Mutating a minibinder against a nuclear transport factor 2 family protein

The target was a nuclear transport factor 2 family protein from Inhella.

Target sequence: MQLHDIEAFFRAYADAYQDLNGDAVAAHCAAPMAISQGGKVTWWAEHAPVQDNMRQLCAVYREAGLDRVDFAIEQATLMGAHDAFALLRWTLTRADGSLLQQFRTGYHLHRHGGRTQVLLVTAFDENLAAMKPGA

Starting binder: SDEELEPIFIMFVILAMMMKAQGKTVEEMKAFAKQVYGQVFDEKTIDEMVEVYANEDNEVASEKAEEILEKFLKERQ

Here is the predicted structure of the unmutated complex.
Amino acid sequence: MQLHDIEAFFRAYADAYQDLNGDAVAAHCAAPMAISQGGKVTWWAEHAPVQDNMRQLCAVYREAGLDRVDFAIEQATLMGAHDAFALLRWTLTRADGSLLQQFRTGYHLHRHGGRTQVLLVTAFDENLAAMKPGA
Amino acid sequence: SDEELEPIFIMFVILAMMMKAQGKTVEEMKAFAKQVYGQVFDEKTIDEMVEVYANEDNEVASEKAEEILEKFLKERQ
């Protein structure tokens, strides 16, 4: 895995979110996988609950008026040939250009059989309350 | 820098918990953790952190792993 592979992965991942396509987002995720969010760790043995999670997240983004998903990679650390840690700063905006949210997320990317997937996620300073319906 | 290592440590913790939940042996956990984190932490630190997750409930293991990380960070300064 090389640094340009990490950038390309997150462009495709961001595009899936921008399309509000929860199944496309989940296709970038491994099973089993784990997410640390809001002080809680959730892990899933199978892909179906990953799909359910990403569908629900995209529904929240749709109601909040998400139009555009941009990112900056603040840290990328290659961990051998098959693994990397990436710290991203996400910027989510509405169609009128107003800021919906900006936050940082950490990712463990794992490559197997030429395919790169998200294995682990942690939301370091996520503010989902600001994105809830009515926010 | 030490700030760059904290998010990587959190990823280590999640990985250790997941491998344990999958029923990996302590030796399988150590081997995989060294494969992934061997360029970030030294082997002694990785082995010690995996051992506490293999032998303790996750809450106790996390407290001990933080102490192990603090020793590692102190020694590298």

All structures and changes in binding described here were predicted by computation, not measured.

The first variant, E4->K + I8->A, was computed to bind more weakly than the starting binder, which served as the reference. Both mutations were in helix 1, where one reversed a charge and the other shortened a hydrophobic side chain. Neither binder could be placed reliably on the target, so no contact explained the loss.

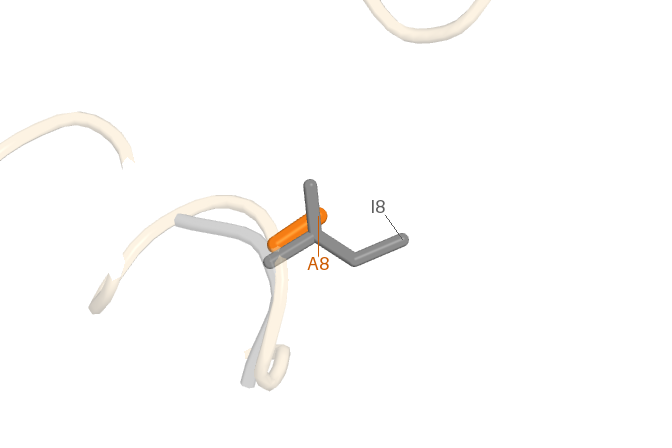
I8->A, with the old binder laid onto the new pose and no target residue near enough to draw; close-ups show old side chains in gray, new ones in orange and target residues in blue. Each close-up shows one of several predicted models, with close polar atoms joined by dashes; a bond that most other predictions lack is treated as absent in the text.

With E6->R + P7->E, the binder's predicted hold on the target loosened. Replacing a proline can make a helix more regular, but this pair also rearranged the charges on helix 1. The binding position stayed uncertain, and both mutations were dropped.

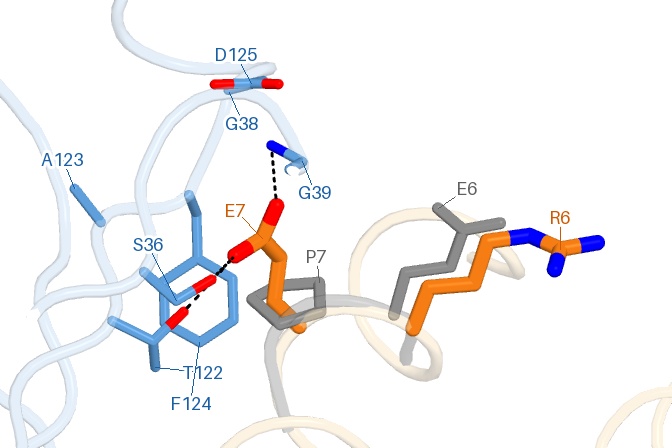
P7->E and E6->R, with the old binder laid onto the new pose, near target S36, T122, F124 and D125.

Carrying E6->R + P7->F + E48->K + Y53->L, the binder was probably weaker than the reference, according to the prediction. Two acidic side chains became basic, helix 1 gained an aromatic ring and helix 3 lost one. Without a dependable complex, the loss could not be traced to any of these changes.

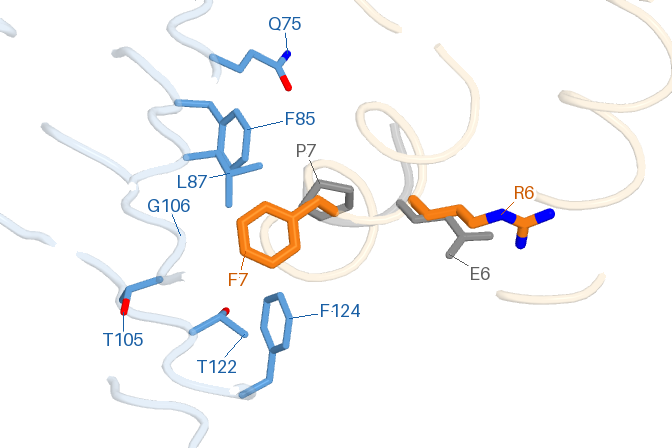
P7->F and E6->R, shown with target Q75, F85, L87 and F124.

For E4->K + I8->E + Q35->V + Y37->W, the computed result was weaker binding. Helix 1 traded a hydrophobic residue for an acid and had a charge reversed, while helix 2 received a valine and a larger ring. No clear binding mode emerged to explain the result.

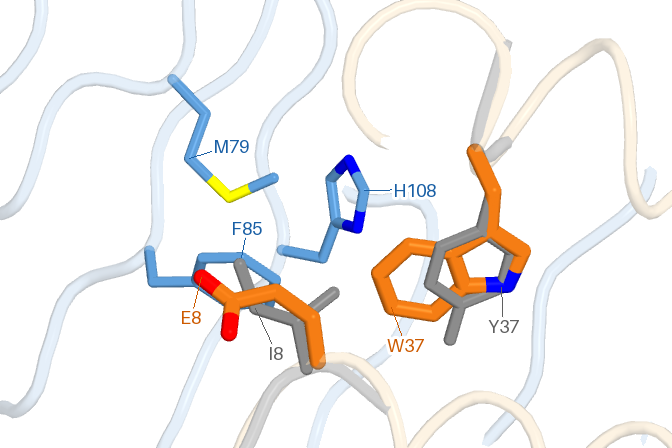
I8->E and Y37->W, with the old binder laid onto the new pose, near target M79, F85 and H108.

With I14->F + Q39->Y, the modelled grip on the target slackened. The mutations put aromatic rings on helix 1 and in the loop after helix 2. Such rings can bury considerable surface when there is room for them, but this variant found no convincing fit, and the reference stayed.

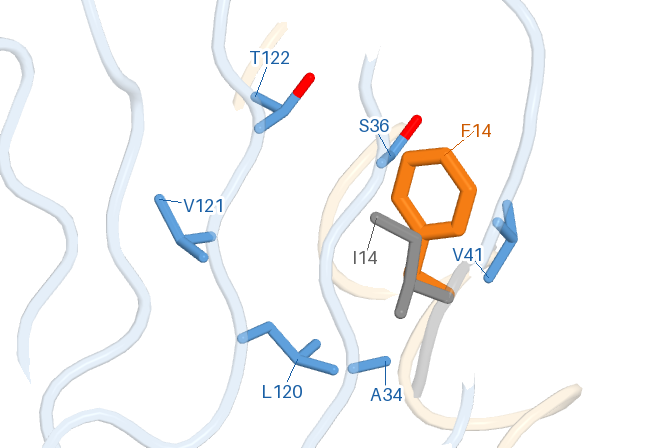
I14->F, shown with target A34, S36, V41, L120 and T122.

The variant carrying P7->L + V36->F was predicted to be a weaker binder than the reference. Extra hydrophobic bulk on helices 1 and 2 left its placement unresolved, so there were no trustworthy contacts to interpret.

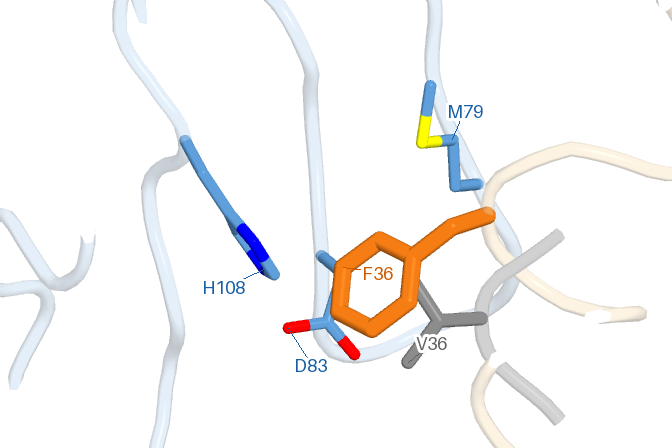
V36->F, shown with target M79, D83 and H108.

The calculation for V36->R + Q39->F gave weaker binding. A long, positive side chain replaced a small hydrophobic one in helix 2, and the following loop lost a hydrogen-bonding amide. The binder's position remained in doubt, and neither mutation was kept.

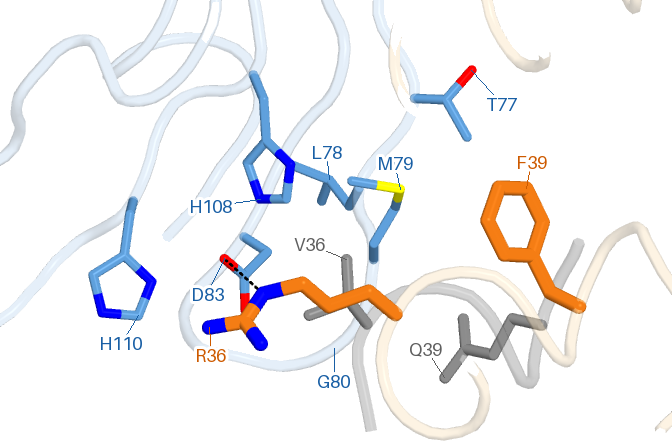
V36->R and Q39->F, shown with target L78, M79, G80, D83 and H108.

With I8->R + I10->W + M11->T + I14->L, the predicted hold loosened. Four hydrophobic residues on helix 1 gave way to a basic side chain, a bulky ring, a small hydroxyl side chain and a differently branched aliphatic one. The complex was too uncertain to show why this hurt, and the starting binder remained the reference.

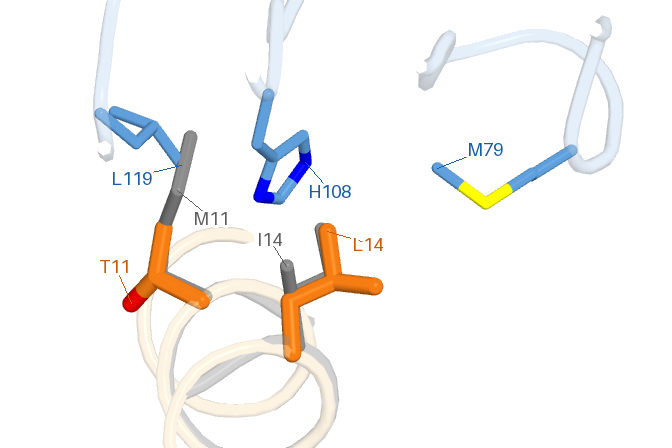
M11->T and I14->L, with the old binder laid onto the new pose, near target M79, H108 and L119.

Carrying M11->D + I14->A + V36->I + S62->N, the binder was expected to be far stronger than the reference, and it now had a well-defined position on the target. In helix 1, D11 lay against target F85 and H108 and hydrogen-bonded to that histidine, while A14 rested on target L120. In helix 2, I36 met target D83 and H108. Binder N62, in helix 4, made no consistent contact.

Two helices thus lay across the target's strands. Plausibly, aspartate gave the histidine a polar partner that methionine could not, and the small alanine let helix 1 sit close. The mutations arrived together, so this variant alone could not divide the credit. All four went into the new reference.

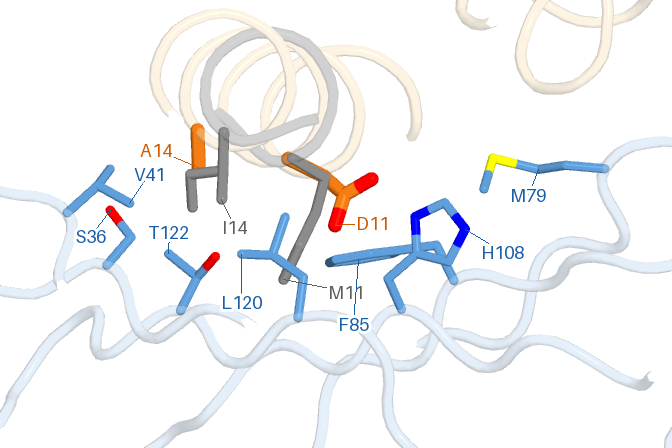
M11->D and I14->A, shown with target S36, F85, H108, L120 and T122.

For Q39->N, the computed binding was tighter. In the loop after helix 2, the glutamine had only grazed target G80, whereas the asparagine hydrogen-bonded to the backbone of target L78 and G80. Being one methylene shorter apparently put the same amide at a better distance from the main chain. Nearby, binder I36 gained packing against target M79 and a backbone-to-backbone hydrogen bond with G80, although binder M18 lost touch with target W43. This variant became the reference.

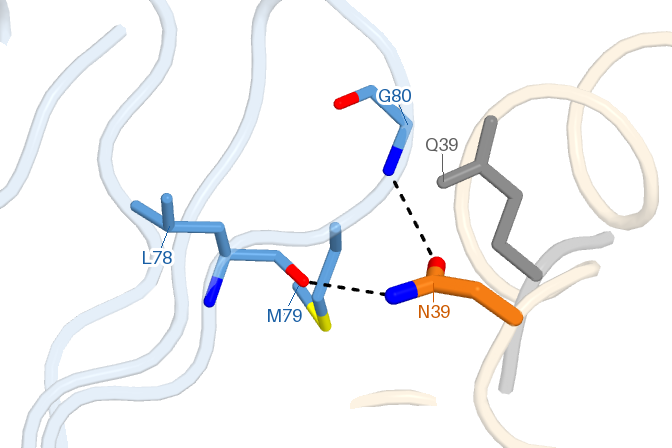
Q39->N, shown with target L78, M79 and G80.

With D11->N, the modelled hold loosened sharply. The aspartate had touched target F85 and H108 and hydrogen-bonded to H108. The asparagine kept F85 but left the histidine and bonded to target T122 instead. Binder I36 also lost its backbone bond to target G80, and new contacts from binder M18 to target L119 and L120 did not compensate.

Because the two side chains are almost the same size, the result pointed to the carboxylate itself. It is a strong hydrogen-bond acceptor and could also attract H108 electrostatically if that histidine were protonated. D11 was retained.

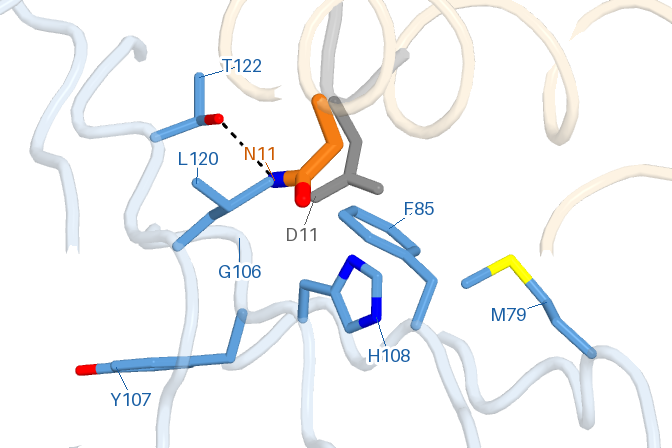
D11->N, shown with target F85, H108, L120 and T122.

The variant carrying L15->I + A21->L + Y37->S + V40->G was predicted to be a far weaker binder than the reference. Beforehand, L15 and A21 in helix 1 had leaned on target L120 and W43, respectively, while Y37 in helix 2 and V40 in the next loop both touched target M79. Afterwards, the binder could no longer be placed with confidence. Stripping away the packing around M79 was one possible cause, but crowding at W43 or a beta-branched residue at binder position 15 could also have contributed. All four were discarded.

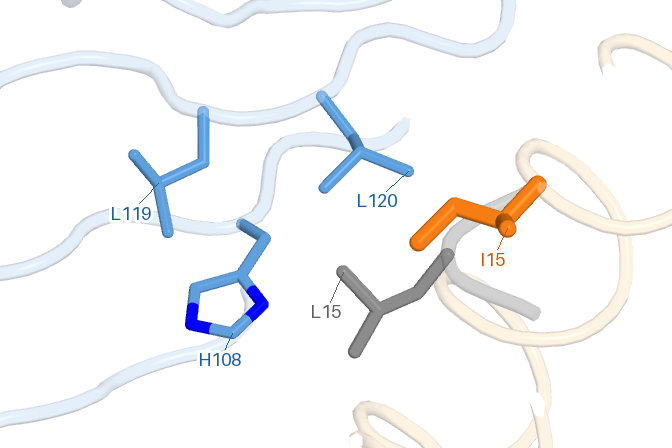
L15->I, shown with target H108, L119 and L120.

The computed result for P7->Y + M49->I was tighter binding. Near the start of helix 1, P7 had reached only target F85. The tyrosine spread across target F85, L87 and F124 and hydrogen-bonded to target R104, a natural fit for a hydrophobic patch with a polar rim. Position 49, in helix 3, had no stable target contact before or after, and binder V40 lost its contact with target M79. Tyrosine was the likelier contributor, though an effect of I49 on the binder's own fold could not be excluded. Both joined the reference.

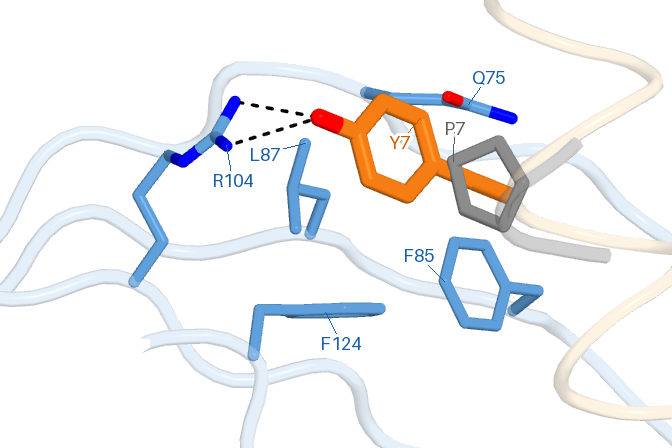
P7->Y, shown with target Q75, F85, L87, R104 and F124.

With I36->F, the predicted grip weakened. The ring on helix 2 kept isoleucine's contacts with target D83 and H108 and added L119, but gave up target M79 and the backbone bond to G80. Binder N39 also lost its bonds to the backbone of target L78 and G80. Helix 1 gained some packing, with D11 reaching target L120 and L15 reaching target H108 and L120. The bulkier residue probably held helix 2 and its loop away from the target's main chain, at a cost the extra packing could not repay. I36 stayed.

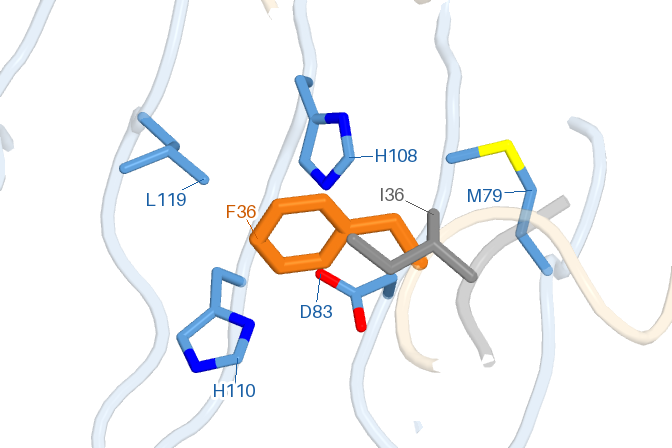
I36->F, shown with target M79, D83, H108 and L119.

Carrying Y7->F + A14->V, the binder was expected to bind about as well as the reference. In helix 1, F7 preserved the packing against target F85, L87 and F124 but, lacking a hydroxyl, lost the bond to R104. V14 kept alanine's contact with target L120 and added S36. Binder L15 and M18 also reached L120, while M18 left target P32.

This suggested that the ring mattered more than the hydroxyl at position 7 and that position 14 had room for valine, although a loss at one site could have masked a gain at the other. The reference was unchanged.

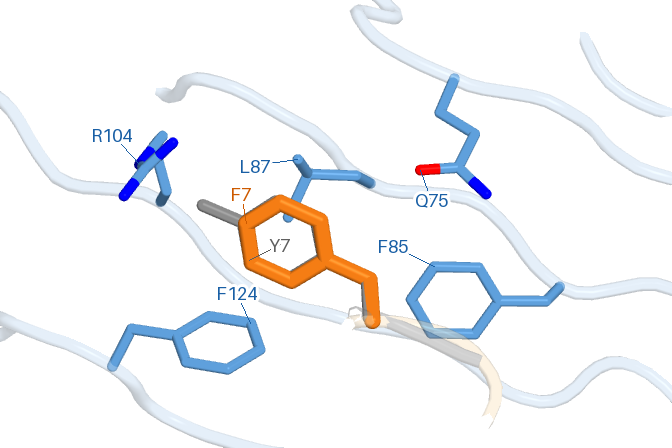
Y7->F, shown with target Q75, F85, L87, R104 and F124.

For A14->E + Q22->L, the calculation gave weaker binding. Where alanine had touched only target L120, glutamate also packed against and hydrogen-bonded to target S36 and T122. Further along helix 1, Q22 had rested on target W43, and the leucine met target P32 instead. Partly burying a charge beside L120, one helical turn from binder D11, may have cost more than the new bonds returned. Losing the W43 contact could also have been responsible, and neither mutation was kept.

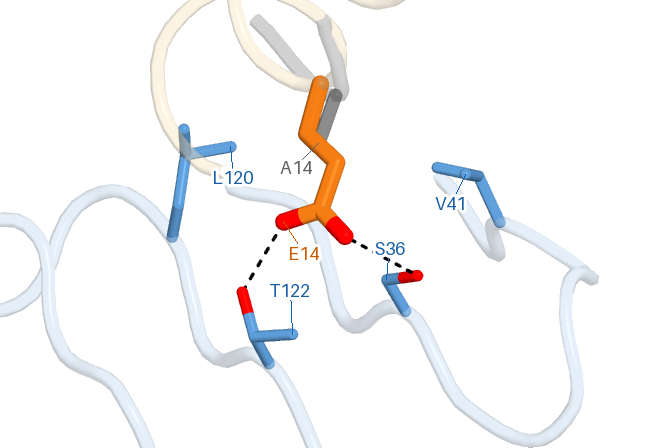
A14->E, shown with target S36, V41, L120 and T122.

The best design overall therefore carried P7->Y + M11->D + I14->A + V36->I + Q39->N + M49->I + S62->N. It had a confidently modelled interface and was predicted to bind far better than the starting binder.

Final binder: SDEELEYIFIDFVALAMMMKAQGKTVEEMKAFAKQIYGNVFDEKTIDEIVEVYANEDNEVANEKAEEILEKFLKERQ

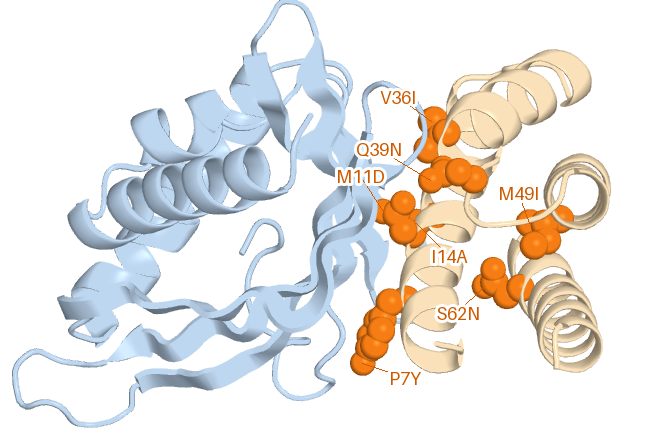
The whole final complex, with the target in pale blue, the binder in pale orange and the side chains that differ from the start as orange spheres.

Against this target, the predictions favored hydrophobic packing across the strands, combined with a few precisely placed polar groups. The clearest preferences were for aspartate at binder position 11, facing target H108, and asparagine at 39, bonding to the backbone of target L78 and G80. Isoleucine at 36 suited the space by target M79, D83 and H108 while leaving those backbone bonds intact. With these in place, tyrosine or phenylalanine at 7 covered target F85, L87 and F124, although phenylalanine there had not rescued an early variant. Position 14 worked with a small nonpolar residue, alanine or valine, against target L120.

Around that core, the final model put binder E4 on target Q75, I8 on T77 and F85, I10 on F124, M17 on V41, M18 on P32 through A34, A21 and Q22 on W43, and Y37 on M79. Binder N62 hydrogen-bonded to the backbone of target G39. None of these positions was tested alone, so their individual importance remained open.

The predictions argued most directly against replacing the acid at binder position 11 with its amide and against a bulky ring at 36. Less certainly, because the mutations came in groups, they disfavored a large or charged residue at 14 and cutting back the side chains at 37 and 40. Extra contacts did not improve predicted binding when they came at the expense of the hydrogen bonds to target H108 or to the backbone around G80.